Substitutions in an antibody Fv against the molybdopterin synthase sulfur carrier subunit

A phenylalanine at the end of a strand was the most distinctive residue of this site, approached by loops from both antibody chains. It belonged to the target, the molybdopterin synthase sulfur carrier subunit from Bacillales. All structures here were predicted, and every binding outcome was computed from them rather than measured.

Target sequence: MIKVLFFAHVKEKAGVYEASIDQNLMTVAQIRAYLKTTYEIGESDRVMIAVNEMYADDRREVRSGDVVAVIPPVSGG

Starting Fv: VH: QVQLVESGGGVVQPGRSLRLSCAASGFTFGDYDMHWVRQAPGKGLEWVAVIFPEPGYTYSVDSVKGRFTISRDNSKNTLFLQMNSLRAEDTAVYYCAKQLSPEIIFGAMGVWGQGTTVTVSS VL: QSVLTQPPSVSAAPGQKVTISCSGSSSSLRYTGFSWYQQLPGTAPKLLIYDNNKRASGIPDRFSGSKSGTSTTLGITGLQTGDEADYYCGTLDFELDGVVFGGGTKLTVL

Here is the predicted structure of the unmutated complex.
């Protein structure tokens, strides 16, 4: 399972502060697609993605047991 | 060597404003998350705010939201805390802290300044 | 009130071992790295331990850290009088969107 934790207003948008993805391996790009499809969190939300508390680019591999953080900008961005 | 030097503290009345500065040297300032942490007299540490390398990403403790604004000027290697509508409970030593690693979010605070004292009293 | 609970004080004799506990209640703390800080009287805090069990540069190996669930423990062996200080645990809290510290533990070396 890959854990997904949401910050700030994206908790409200997602309706949860954590989720689980039943996958062994995804890229951050694929995580972003999941967020758009499942929670309507897309490019306009300008979220940063961290993996195990580390900033991650879209090519970063995410494996079962990893923790993904979804971090929006604070105001009106 | 890494140095952080806070300034701008003082004695002010409730409802007034102060702006704290933290002059940074000895590292690539723009690459790091930077924090403010405060400590009221005789009390423990309280995290106040963080600003990420991209300045539009800031987070703060609920008790200061809407009153305090963290900001940075990467061209001057300076971190700021604008404190508006000050209250007695904001009385504390305010520390500037550099995160240990540039790639970690909300990580351990590896270097701390000496602190600047803010006293809010009538 | 702190989200992270530490005992207010602990004490032990020079040369002995002490542990300082830090207990959190939020389930999201299972996913975060804990840090430990030492604050000597009248000084700024100093990082001892990060990412649960990693020592900061220059910290001797008689300081150690561990994590179990949502709790962390600082261990100090070979206690010296210079170890008398306040000790704070800290970590990210995803529910609060920020860093939280424990209330602090005063270590007395008797």
């Amino acid at each position: 399972m890959i854990k997904v934790l949401f910050f700030a207003h994206v908790k409200e948008k997602a309706g949860v502060y954590e989720a689980s993805i039943d996958q062994n391996l995804m890229t951050v790009a694929q995580i972003r697609a999941y967020l758009k499809t499942t929670y309507e969190i897309g490019e306009s939300d300008r979220v940063m993605i961290a993996v195990n508390e580390m900033y991650a680019d879209d090519r970063r591999e995410v494996r079962s047991g990893d923790v993904v953080a979804v971090i929006p900008p604070v105001s009106g961005g | 060597q890494v140095q952080l030097v806070e300034s701008g503290g003082g004695v002010v009345q409730p409802g007034r404003s102060l702006r704290l500065s933290c002059a940074a040297s000895g590292f690539t300032f723009g690459d790091y998350d930077m924090h403010w942490v405060r400590q009221a007299p005789g009390k423990g540490l309280e995290w106040v705010a963080v600003i990420f390398p991209e300045p539009g990403y800031t987070y703060s403790v609920d008790s200061v939201k809407g009153r305090f604004t963290i900001s940075r000027d990467n061209s001057k290697n300076t971190l700021f805390l604008q404190m508006n509508s000050l209250r007695a409970e904001d009385t504390a030593v305010y520390y500037c802290a550099k995160q240990l690693s540039p790639e970690i979010i909300f990580g351990a605070m590896g270097v701390w300044g000496q602190g600047t004292t803010v006293t809010v009293s009538s | 009130q702190s989200v992270l609970t530490q005992p207010p004080s602990v004490s032990a004799a020079p040369g002995q071992k002490v542990t300082i506990s830090c207990s959190g209640s939020s389930s999201s703390l299972r996913y975060t790295g804990f840090s430990w800080y030492q604050q000597l009287p009248g000084t700024a805090p100093k990082l001892l331990i990060y990412d649960n069990n990693k020592r900061a540069s220059g910290i001797p190996d008689r300081f150690s850290g561990s994590k179990s669930g949502t709790s962390t423990t600082l261990g100090i062996t070979g206690l010296q009088t210079g170890d008398e200080a306040d000790y704070y645990c800290g970590t990210l809290d995803f529910e609060l969107d920020g860093v939280v510290f424990g209330g602090g533990t005063k270590l007395t070396v008797l």

Binder residues are marked HC (heavy chain) or LC (light chain) and numbered sequentially along each chain, not by an antibody scheme. Residues without a prefix are the target's. That phenylalanine, F7, lay near L5, M48, A50 and I71 on a largely hydrophobic sheet, bordered by loops carrying R46, E53, Y55 and P72 to V74.

1. The first design tested HC G56->D in CDR-H2 and was predicted to bind more tightly than the start. The glycine had made a main-chain hydrogen bond with V74, whereas the aspartate formed a salt bridge with R46. Pairing a carboxylate with the arginine probably more than repaid the lost bond, and the substitution was carried forward.

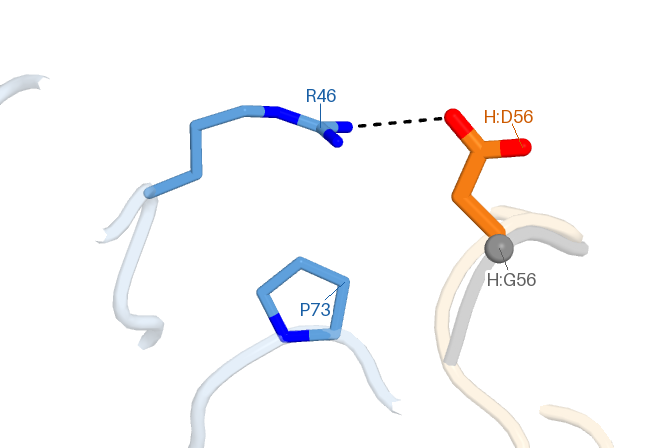
HC G56->D beside R46 and P73, with the old residue in gray, the new one in orange and the target's residues in blue. The close-ups each come from a single predicted structure, whose polar contacts are dashed; the text follows the consensus of the predictions, so the two can differ.

2. The predicted effect of HC F52->Y in CDR-H2 with LC Y31->R in CDR-L1 was much weaker binding than in the best design so far. HC Y52 still lay against M48 and Y55 but lost I71. LC R31 kept K3 and V67, lost L5, and brought its positive charge close to K3. Repulsion and poorer hydrophobic packing were both plausible causes, though their shares could not be separated. Neither substitution was kept.

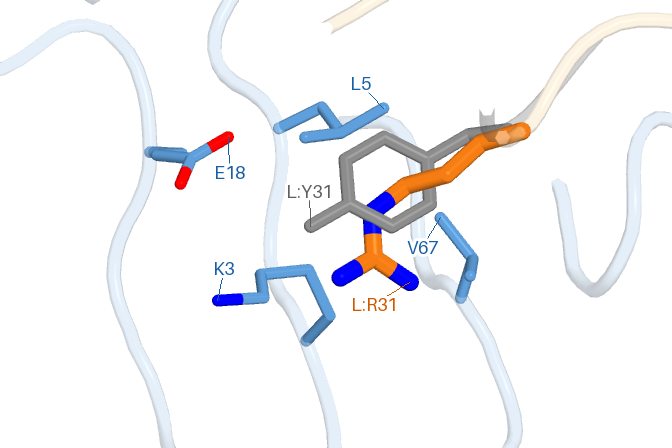
LC Y31->R with K3, L5, E18 and V67.

3. Under HC P102->L in CDR-H3, predicted binding was worse. Proline and leucine each only grazed Y55, but elsewhere HC F52 lost its packing against I71. The proline ring may have mattered more for restraining the loop than for any direct contact, and it stayed.

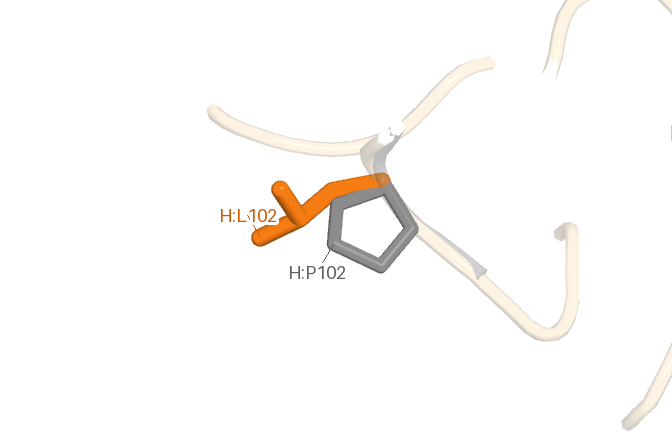
HC P102->L, with no target residue near enough to draw.

4. Next came LC G33->S in CDR-L1, which gave a tighter predicted binder than the best design so far. In that design the glycine had only brushed E53, while serine hydrogen-bonded to it through both backbone and side chain. A small hydroxyl seemed well suited to engaging the carboxylate without crowding it. The serine was carried forward alongside HC D56.

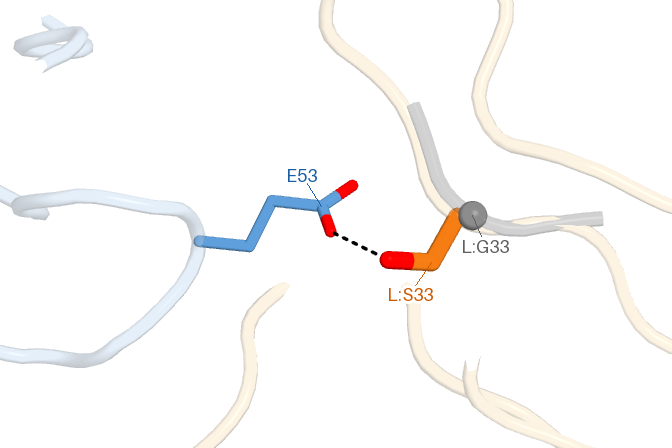
LC G33->S with E53.

5. The computed effect of HC E54->D in CDR-H2 was neither stronger nor weaker binding. The glutamate had no consistent target contact, and the aspartate scarcely reached R46. A salt bridge from LC R30 to E18 and packing of LC E95 against Y17 appeared elsewhere, without evident net benefit. The glutamate was retained.

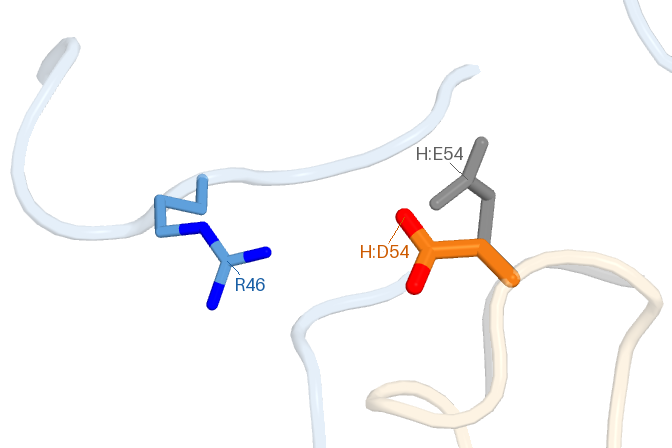
HC E54->D with R46.

6. Under HC D56->S in CDR-H2 and LC L92->Y in CDR-L3, modelled binding was far worse. The serine gave up the R46 salt bridge and found no steady partner. LC L92 had packed against F7, but the tyrosine met V74 instead, and the Fv sat differently on the target. The larger ring may not have fitted beside F7, although the lost charge pair could also have contributed. Both substitutions were dropped.

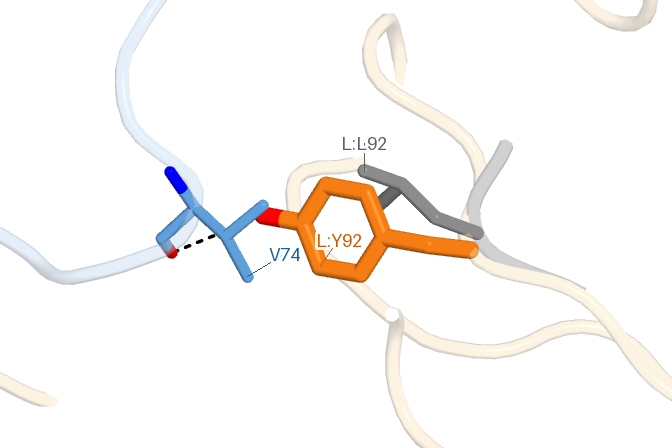
LC L92->Y with V74, the old binder superimposed on the new pose.

7. The design carrying HC F106->Y in CDR-H3 was predicted to bind much more loosely than the best design so far. Either ring packed against F7, but with tyrosine present, HC Y59 lost its contacts with A8 and V74. A hydroxyl is costly to bury without a partner, and here it may have disturbed the packing around F7. Phenylalanine stayed.

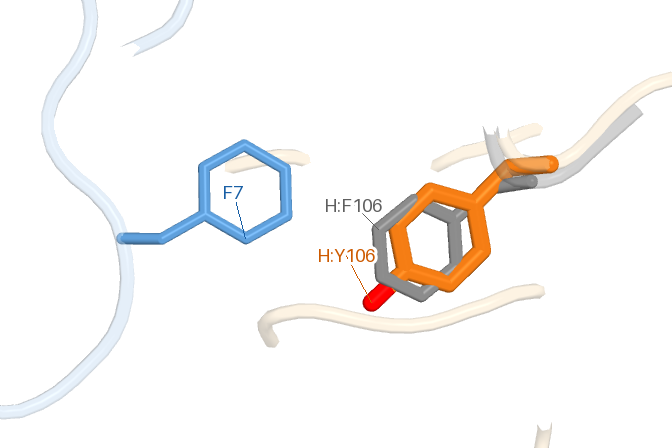
HC F106->Y with F7.

8. The expected effect of HC A108->V in CDR-H3 was no real change in binding. Neither side chain had a lasting contact with the target. Nearby, HC D56 and HC F106 gained backbone hydrogen bonds to V74 and Y55 respectively, and packing against M54 passed from HC I104 to HC E103. These rearrangements apparently added up to little, and valine was not adopted.

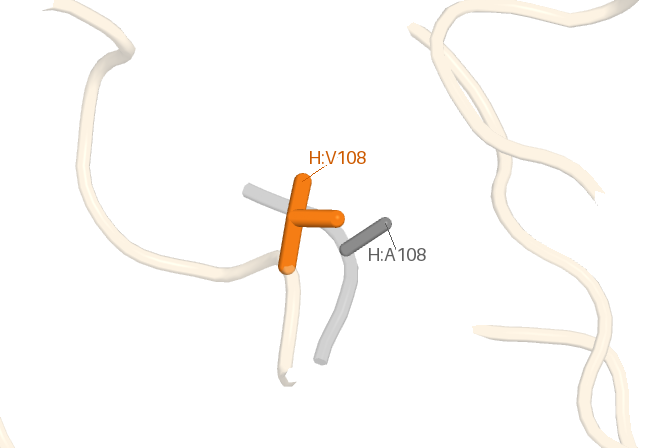
HC A108->V, with no target residue close enough to show.

9. Under HC I104->M in CDR-H3 and LC T32->N in CDR-L1, predicted binding was better. Methionine covered E53 and M54 as isoleucine had, while asparagine made a hydrogen bond to E53, which threonine had hardly reached. LC Y31 also gained packing and a hydrogen bond with E18, although LC D51 came near the like-charged E53. The new hydrogen bonds offered a reasonable explanation, but neither substitution was tested alone. Both were carried forward.

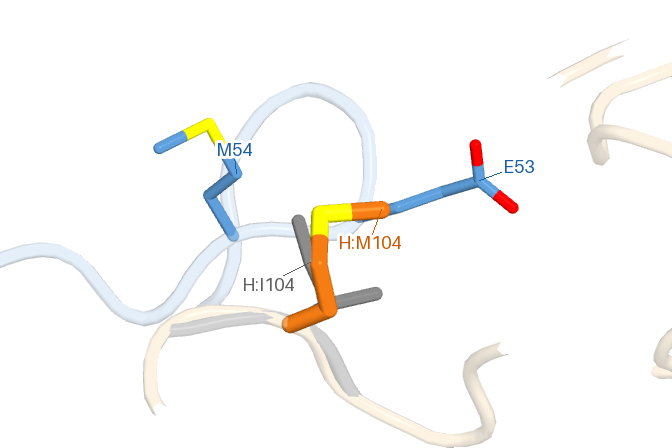
HC I104->M with E53 and M54.

10. Evaluating HC I105->G in CDR-H3 gave a far looser predicted binder than the best design so far. Isoleucine had nestled among A50, E53, Y55 and I71, its main chain hydrogen-bonded to that of E53. With glycine, the Fv could not be placed reliably on the target. Removing the side chain presumably left a hydrophobic gap and loosened the loop, and the design was discarded.

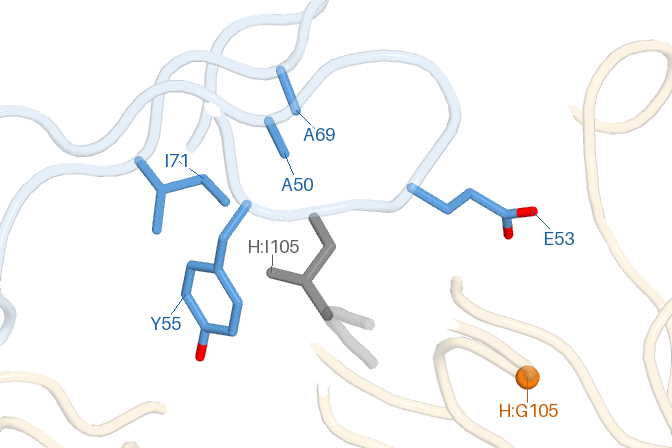
HC I105->G superimposed on the earlier design's pose, with A50, E53, Y55, A69 and I71.

11. The predicted effect of HC P53->F with HC Y57->N, both in CDR-H2, was much weaker binding. Phenylalanine packed against Y55, which proline had only skimmed. HC Y57 had lain across M48, P72 and P73 and hydrogen-bonded to the R46 backbone; asparagine kept only P73 and bonded to the V74 backbone instead. The Fv shifted, the salt bridge from HC D56 to R46 broke, and HC Y59 left F7 and A8. Losing either the broad aromatic ring or the proline's restraint could have unsettled the loop. Neither substitution was kept.

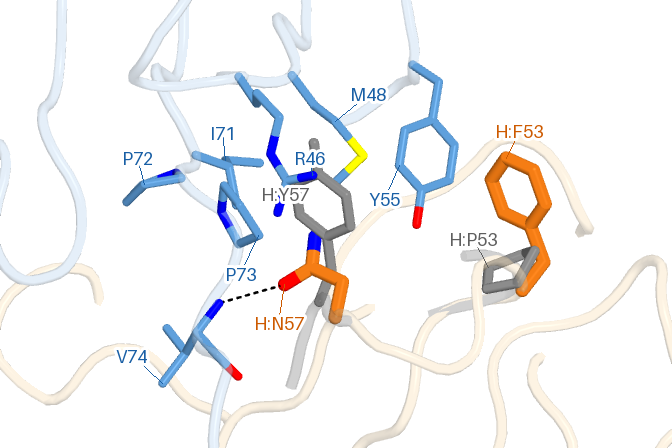
HC Y57->N and HC P53->F with R46, M48, Y55 and I71 to V74.

12. Under HC E103->R in CDR-H3, computed binding was essentially unaffected. Arginine lost the glutamate's packing against M54 but preserved the main-chain hydrogen bond with Y55. Tolerance of a charge reversal suggested that this position worked mainly through its backbone. The glutamate remained.

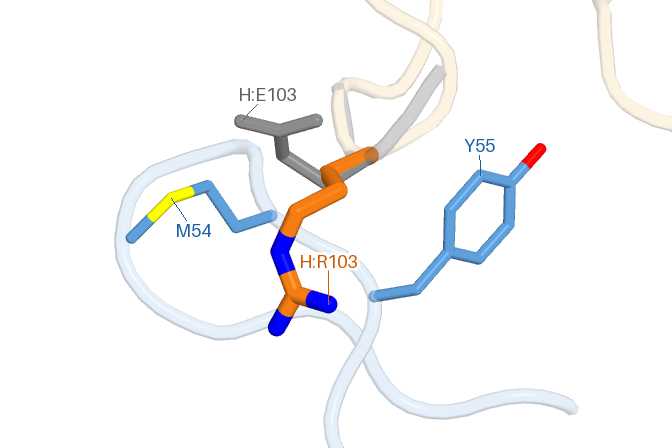
HC E103->R with M54 and Y55.

13. The design combining HC D33->I in CDR-H1 with LC L92->V in CDR-L3 was a looser predicted binder than the best design so far. Isoleucine could not replace the aspartate's hydrogen bond to Y55 and made only glancing contact, while valine still packed against F7. LC E95 gained a backbone hydrogen bond to K11, but HC F52 lost I71, HC Y59 lost A8, and LC Y31 lost its hydrogen bond to E18. Depriving Y55 of a polar partner was one plausible cost, and shortening the side chain beside F7 another. The pair was dropped.

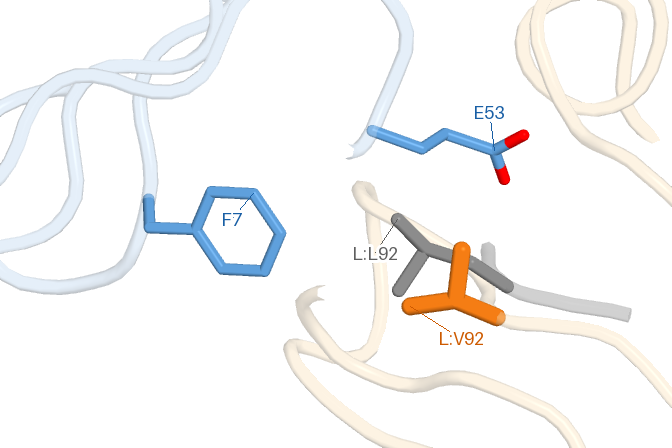
LC L92->V with F7 and E53.

14. The modelled effect of LC F94->Y in CDR-L3 was binding of about the same strength. Both rings packed against L5, F7, Y17 and E18, and the backbone hydrogen bond to K11 persisted. The new hydroxyl bonded to E18, but LC Y31 lost its own bond and packing there. E18 seemed simply to have exchanged partners, and phenylalanine was retained.

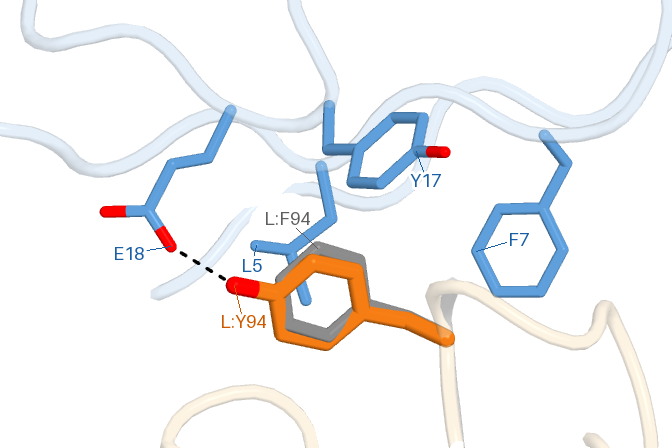
LC F94->Y with L5, F7, Y17 and E18.

15. Under HC F52->M in CDR-H2 and HC P102->Y in CDR-H3, predicted binding was worse. Methionine kept Y55 but lost M48 and I71, and tyrosine, like proline, only grazed Y55. HC Y59 also lost A8, and LC Y31 lost its hold on E18. A flexible chain may have covered this patch less well than a ring, and replacing the proline had already proved unfavorable in design 3, so either could have contributed. Neither was kept.

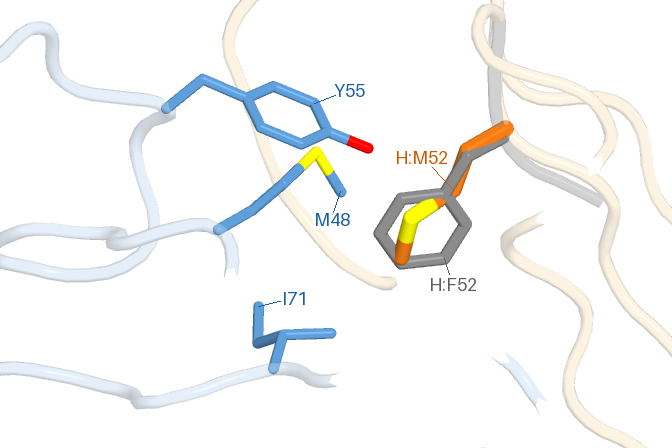
HC F52->M with M48, Y55 and I71.

The best design overall was design 9, carrying HC G56->D, HC I104->M, LC T32->N and LC G33->S. It was predicted to bind far better than the start, with a confidently modelled interface in which HC D56 made both the R46 salt bridge and the main-chain bond to V74.

Final Fv: VH: QVQLVESGGGVVQPGRSLRLSCAASGFTFGDYDMHWVRQAPGKGLEWVAVIFPEPDYTYSVDSVKGRFTISRDNSKNTLFLQMNSLRAEDTAVYYCAKQLSPEMIFGAMGVWGQGTTVTVSS VL: QSVLTQPPSVSAAPGQKVTISCSGSSSSLRYNSFSWYQQLPGTAPKLLIYDNNKRASGIPDRFSGSKSGTSTTLGITGLQTGDEADYYCGTLDFELDGVVFGGGTKLTVL

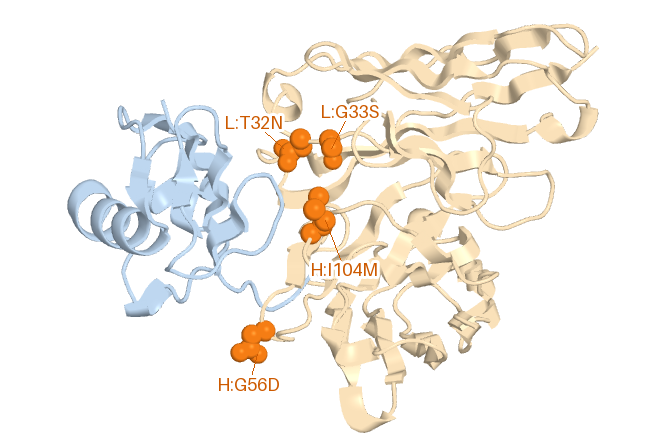
The whole final complex, with the target in pale blue, the binder in pale orange and the side chains that differ from the start as orange spheres.

The predictions favored a closely fitted hydrophobic center. That meant a branched aliphatic side chain at HC I105 among A50, Y55 and I71, a phenyl ring at HC F52 across M48, Y55 and I71, and nonpolar HC F106 and LC L92 against F7. Tyrosines at HC Y57 and HC Y59 covered the stretch around P72, while LC Y31 and either phenylalanine or tyrosine at LC 94 covered L5. The evidence was most direct for HC I105 and HC F106, which were changed alone; most of the rest came from paired substitutions or contacts only.

Around that center, the predictions favored matched polar partners: an acid at HC 56 for R46, small hydrogen-bond donors at LC 33 and probably LC 32 for E53, and the existing aspartates HC D33 for Y55 and LC D97 for K11. HC 54, HC 103 and HC 108 tolerated the substitutions tried. The predictions argued against removing the HC I105 side chain, adding a hydroxyl to HC F106 or replacing HC P102 and, less certainly, against a positive charge beside K3, a bulky ring at LC 92 or the loss of the CDR-H2 aromatics.